Side-chain recognition between a minibinder and a ParB/Sulfiredoxin domain-containing protein

The target, a ParB/Sulfiredoxin domain-containing protein from Zooshikella, has this sequence: MSNDYGYDIKLINVNKIIATEHHCKEHAYKLSQIIKVESVWTDPLIIEKNKFFVMDGHHRLAAAQLLGFSYIPCILLEYSDTRLSVSSWRSEFEITESLINQYVQKQALLPYKTTRHTLNPKPKKIKITINELTQNESTCSYAF

The starting binder is an 81-residue miniprotein: MEVKSDEEFIEFLDEFMKAYFKEDEEEAQELAIAMAKAVAKGYPFLAEDFIKLIKAYKNEDASGVMKYVKIMSAKLRARSQ

A model of the two together, with the target as the first chain:
Amino acid sequence: MSNDYGYDIKLINVNKIIATEHHCKEHAYKLSQIIKVESVWTDPLIIEKNKFFVMDGHHRLAAAQLLGFSYIPCILLEYSDTRLSVSSWRSEFEITESLINQYVQKQALLPYKTTRHTLNPKPKKIKITINELTQNESTCSYAF
Amino acid sequence: MEVKSDEEFIEFLDEFMKAYFKEDEEEAQELAIAMAKAVAKGYPFLAEDFIKLIKAYKNEDASGVMKYVKIMSAKLRARSQ
């Protein structure tokens, strides 16, 4: 069962978040429709604390872009965090922080469904209205 | 977590589809287990469709997930009329 009291959750400007993998457009589109109907964001992305590259949440990033959001709720982590497990969906890739940084520095994307980043304990779901994520000057307590 | 009615099965199917698209693996697995038990116990007429739904889920087949959720939901609605 997830426990989010130890996770650093912030609203991060969409334009600062760096994708690291290709994604499935159909999946992202359907996810965007679900978020729009529910009118709340429930699952923060997991991003690297300093450079903001995506660890988990490429479809959520794409869905937020489709919906025109200014901010996305994100968990900020370092790769040294003991709650984070990193593995590969693909046998041909050995996934390390060094490999991911190399791709980010080259502005290149890993193939769809390559890296797997999981958290233990699982983060608690959040409830942030999509109005809070739109472009305006107001911020909630999670924003910088 | 247990399916108690046709209506609740339809709700579990919808929640399973949402969990799939939200990439909530734990919730999707919990719902899949609950639905599998229901199929075995009282909904054998859904067994073939449920197997196809789970295959679509495991294969990242977004269209298949939506398809079999719709098919199973329709069969449940039809029998309650």

The site centers on a target helix bearing E26, H27, K30, L31, I34, I35 and E38. Nearby lie the target's D43, H59, R60 and Y112, and the basic K113, R116, K122 and K125. The binder meets this surface with the end of its first helix, the following loop and start of helix 2, and the region around positions 60 to 66. All structures and binding effects described here are computed, and none has been measured.

The first trial changes K to E at position 22, in helix 1, where the binder's lysine forms a salt bridge with target E38. The modelled interaction gets much weaker. The binder shifts, and the glutamate lies against target L31 and R60, close to D43. Losing the bridge and bringing two acids together probably both cost something.

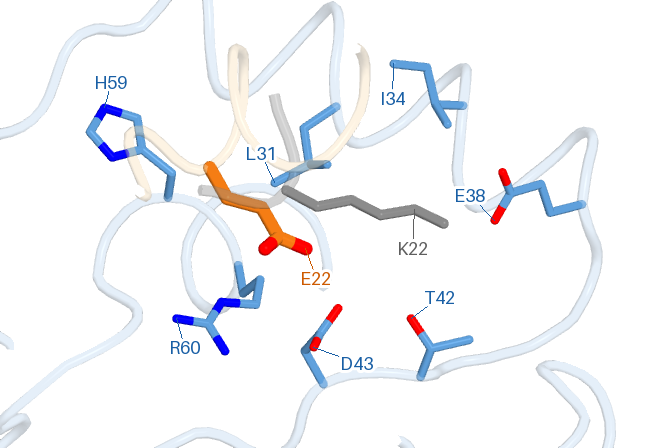
K to E at position 22 near target L31, E38, D43 and R60, with the old side chain gray, the new one orange and target residues blue. The close-ups each come from a single predicted structure, whose polar contacts are dashed; the text counts only contacts that most of the models share.

Trial 2 changes K to Y at position 22, again removing the lysine that pairs with target E38. The replacement is expected to enhance affinity and becomes the running best. Tyrosine contacts target L31, I35 and D43 and hydrogen bonds to E38. Its ring likely covers nonpolar surface that lysine left unused.

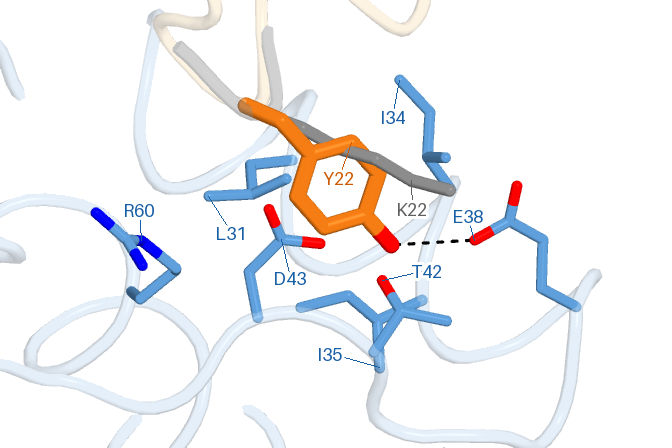
K to Y at position 22, with target L31, I35, E38 and D43.

Trial 3 combines F to N at position 21 with E to S at position 25. The binder's F21 rests on target H27, K30, L31 and I34, and its backbone hydrogen bonds to H27. Its E25, in helix 2, touches target W89 and pairs with R116. The variant underperforms badly in silico. No reliable binding arrangement emerges, and either the lost ring or the lost charge could be responsible.

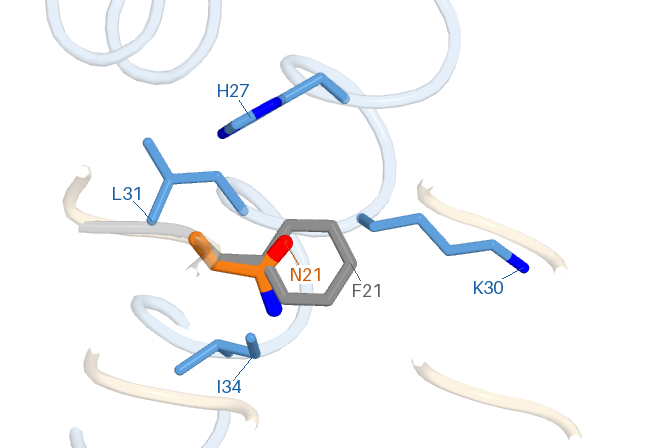
F to N at position 21, overlaid on the earlier complex, with target H27, K30, L31 and I34.

Trial 4 makes F to K at position 21, removing the same ring, and E to W at position 60, where the binder's loop glutamate hydrogen bonds to target Y112 and pairs with K113. Together they are computed to be highly unfavorable. Again the binder cannot be placed with confidence. Lysine seems poorly suited to a greasy patch beside target K30, though the tryptophan may contribute.

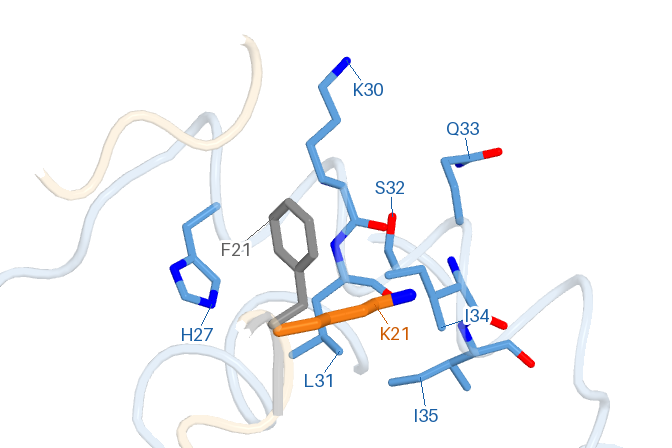
F to K at position 21, overlaid on the earlier complex, with target H27, K30, L31 and I34.

Trial 5 brings E to R at position 23 and E to D at position 60. The binder's E23, in the loop after helix 1, touches target H27 and H59 and hydrogen bonds to H59, while its E60 engages target Y112 and K113. The pair is expected to hurt greatly. Arginine bonds to target H27 and Y112 but loses H59 and approaches the like-charged K113. Aspartate keeps only the Y112 bond. Both replacements plausibly worsen the electrostatics around K113.

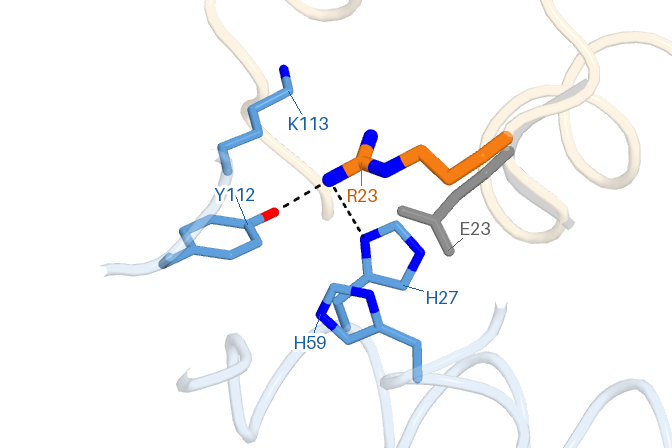
E to R at position 23, with target H27, H59, Y112 and K113.

In trial 6, E to N at position 23 accompanies A to N at position 62. The glutamate contacts target H27 and H59, and the alanine, in helix 4, lies against target E26 and H27. Affinity is expected to drop sharply. The binder's N23 still bonds to H59 and its N62 keeps alanine's neighbors, but its N23 and Y20 no longer rest on H27. The missing charge may matter, although the two replacements cannot be separated.

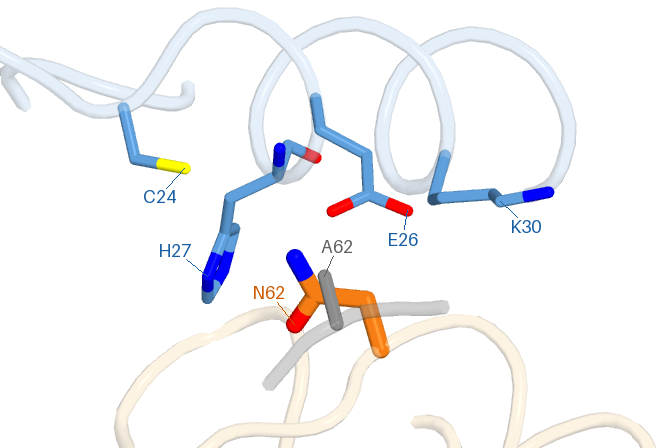
A to N at position 62, with target C24, E26, H27 and K30.

Trial 7 changes only F to L at position 21, where the ring spans target H27, K30, L31 and I34. The modelled interaction gets weaker. Leucine retains the backbone bond and touches K30 and I34, but its side chain loses H27 and L31. The patch apparently favors a broad aromatic face over a smaller aliphatic group.

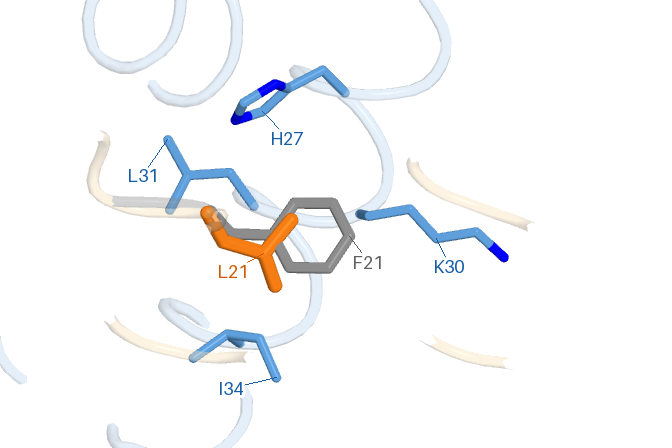
F to L at position 21, with target H27, K30, L31 and I34.

Trial 8 tests A to P at position 62, whose methyl group meets target E26 and H27. This is computed to be favorable, and proline joins Y22 in the running best. It keeps both contacts and reaches target K30. The compact ring probably fills more space and may steady the start of the helix, where proline is often well tolerated.

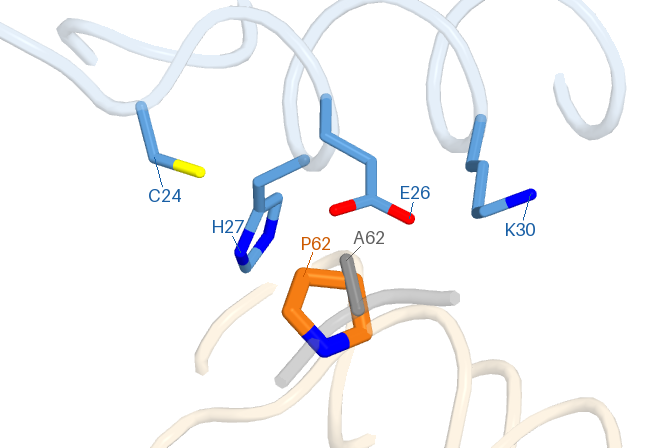
A to P at position 62, with target E26, H27 and K30.

Trial 9 makes E to Q at position 60, neutralizing the binder's partner for target Y112 and K113. Predicted affinity is essentially unchanged, so the running best stands. Glutamine touches and hydrogen bonds to K113, suggesting that the salt bridge is dispensable.

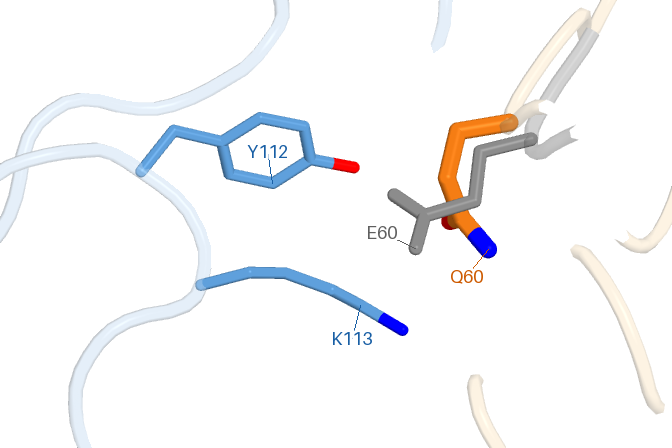
E to Q at position 60, with target Y112 and K113.

Trial 10 pairs D to I at position 24 with E to D at position 60. The binder's D24 forms a salt bridge from its loop to target K122, and its E60 contacts target Y112 and K113. The variant performs about the same in silico and is not kept. Isoleucine only grazes target D43 and K125, while aspartate holds on to Y112. A new bridge from binder E27 to target K125 may offset the losses.

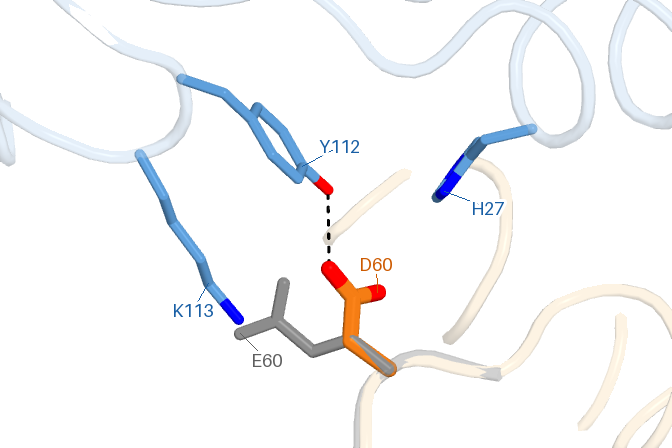
E to D at position 60, with target H27, Y112 and K113.

Trial 11 changes Y to T at position 20, a helix 1 residue lying against target H27. The replacement is expected to reduce affinity. Threonine scarcely reaches the histidine, so the larger ring likely supplies useful packing.

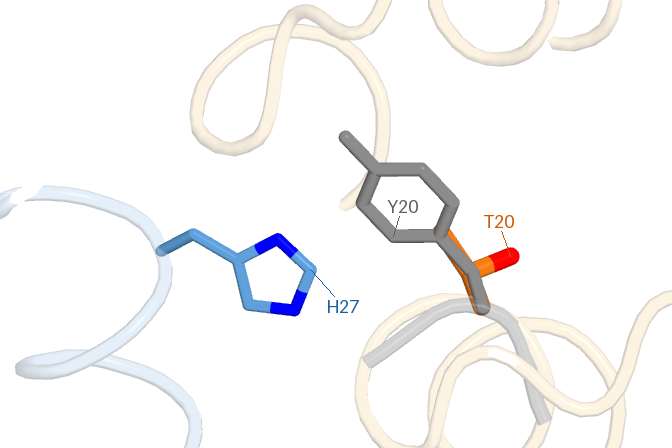
Y to T at position 20, with target H27.

Trial 12 combines E to R at position 23, at the contact with target H27 and H59, and E to K at position 27, a helix 2 residue with no lasting target partner. The result is computed to be strongly unfavorable. No dependable complex is predicted, perhaps because both reversals add positive charge near a basic surface.

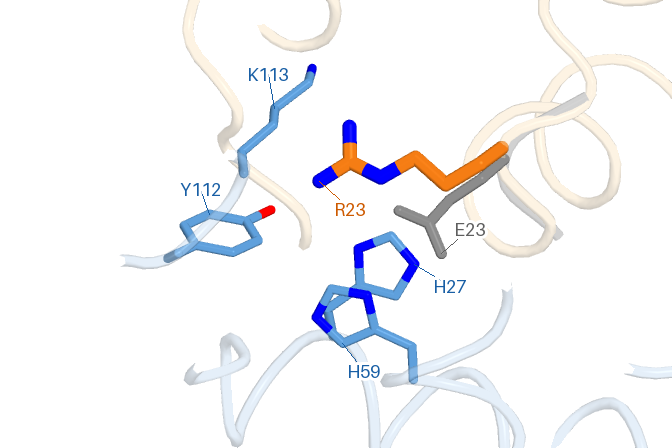
E to R at position 23, overlaid on the earlier complex, with target H27, H59, Y112 and K113.

Trial 13 makes E to P at position 23 alone, replacing the glutamate that touches target H27 and bonds to H59. The modelled interaction gets far weaker. Proline merely brushes target R60, and binder Y22 loses target I35. Proline cannot supply the side-chain hydrogen bond and may also distort the loop.

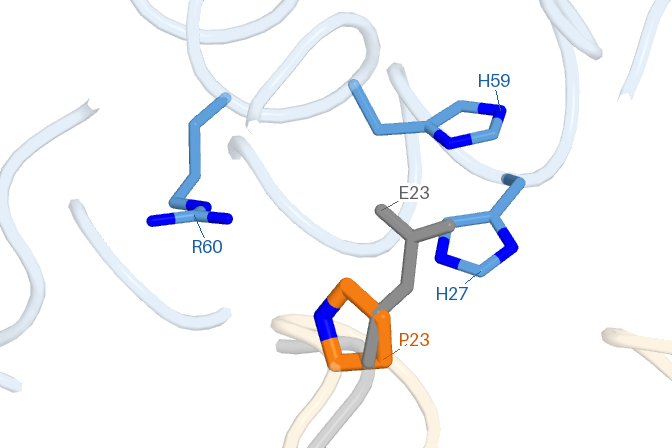
E to P at position 23, with target H27, H59 and R60.

Trial 14 tries E to V at position 23, between the same two target histidines. It is expected to hurt severely. Valine makes only faint contact with H27, binder Y22 loses target I35 and E38, and binder E25 trades target R116 for K113. The glutamate thus seems to help position its neighbors.

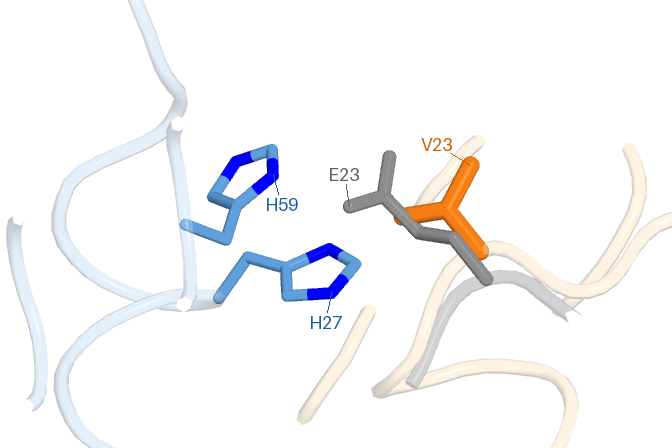
E to V at position 23, with target H27 and H59.

Trial 15 changes E to A at position 25, removing the binder's salt bridge to target R116. This variant underperforms by a wide margin in silico. Alanine hardly reaches R116, the binder moves, and its E60 loses the Y112 hydrogen bond and its packing against K113. The bridge probably anchors this side of the interface.

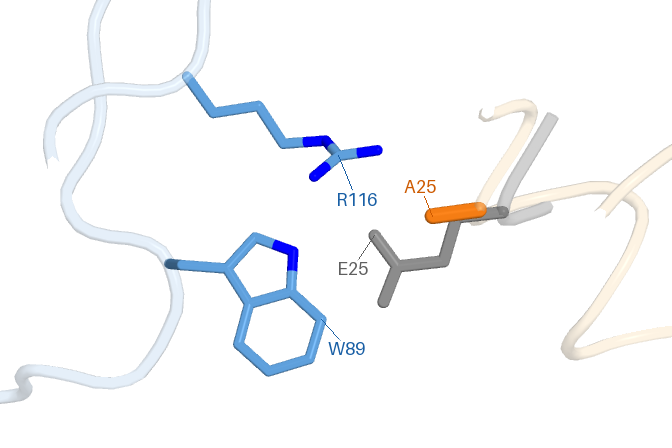
E to A at position 25, with target W89 and R116.

Trial 16 joins E to Y at position 23 with D to A at position 24, replacing the binder's partners for target H27 and H59 and for K122. A large loss of affinity is predicted. Tyrosine touches both histidines and bonds to target Y112 instead of H59, while alanine has no steady partner. The binder shifts, and its Y22 loses target I35 and E38. Bulk seems unable to substitute for these loop acids.

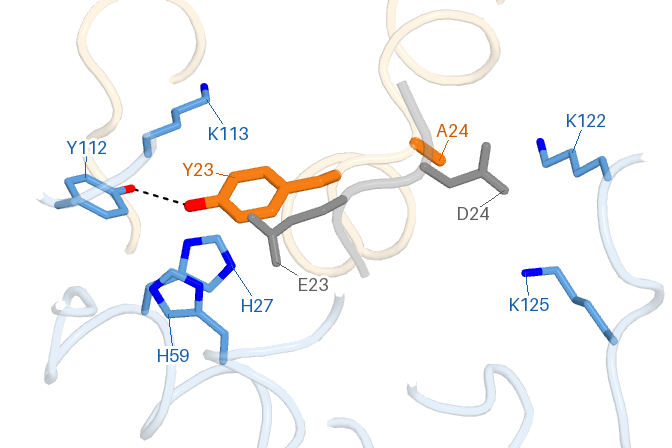
E to Y at position 23 and D to A at position 24, with target H27, H59, Y112 and K122.

Trial 17 makes Y to W at position 22 and E to D at position 23. The tyrosine contacts target L31, I35, D43 and E38, and the glutamate contacts target H27 and H59. The modelled interaction gets stronger, and both replacements enter the running best. Tryptophan gives up the E38 bond but adds target W41 and R60 to the other contacts, while aspartate preserves the charge and the H59 bond. Wider aromatic coverage is a plausible cause, though neither replacement is tested alone.

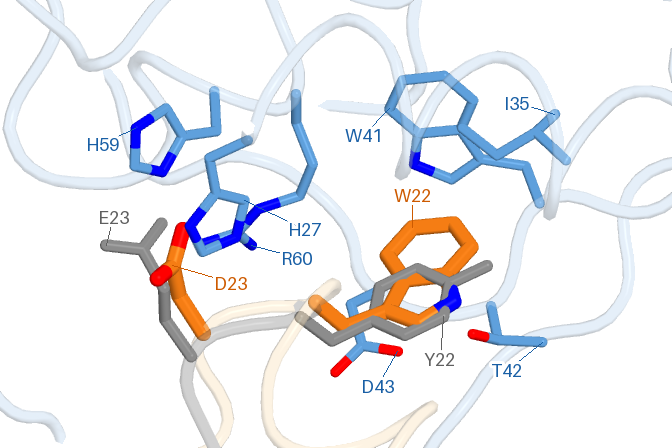
Y to W at position 22 and E to D at position 23, with target I35, W41, D43, H59 and R60.

Trial 18 changes E to R at position 60, where the binder's glutamate now touches and bonds to target Y112. The computed effect is neutral, and glutamate stays. Arginine sits near the like-charged target K113 without an evident penalty, which suggests that this position contributes little.

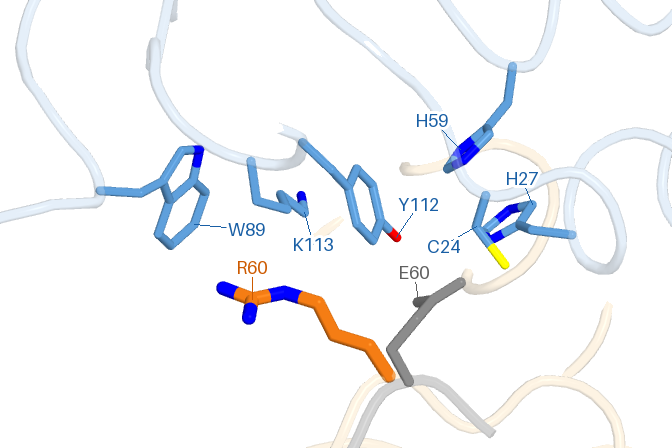
E to R at position 60, with target Y112 and K113.

The best design overall comes from trial 17. It carries W22, D23 and P62, has a confidently modelled interface, and far outperforms the starting binder in silico. Its sequence is: MEVKSDEEFIEFLDEFMKAYFWDDEEEAQELAIAMAKAVAKGYPFLAEDFIKLIKAYKNEDPSGVMKYVKIMSAKLRARSQ

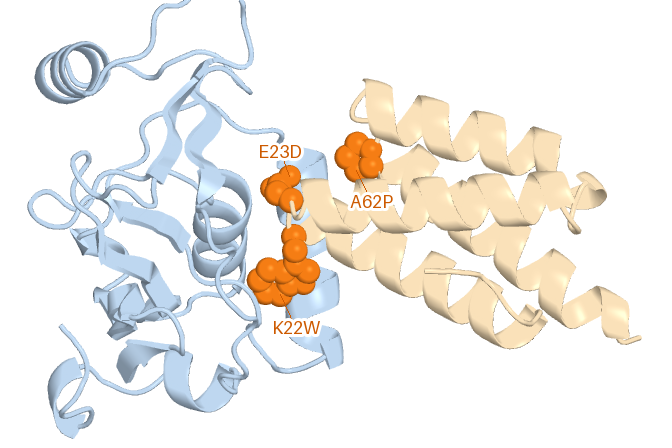
The final complex, with the target pale blue, the binder pale orange and side chains that differ from the start as orange spheres.

The predictions favor an aromatic cluster at the end of binder helix 1: tyrosine at position 20 against target H27, phenylalanine at 21 across H27, K30, L31 and I34, and a large ring at 22 over L31 and I35. They also favor an acid at binder position 23 that bonds to target H59, and proline at 62 against target E26, H27 and K30. Glutamate at binder position 25 is worth retaining, since removing it is strongly disfavored, although its bridge to target R116 is not a steady feature of the final model. Binder position 60 accepts several polar side chains of differing charge, and position 24 appears to have some freedom. The changes to avoid, by these predictions, are smaller side chains at 20 or 21, an acid at 22, and loss or reversal of the negative charge at 23.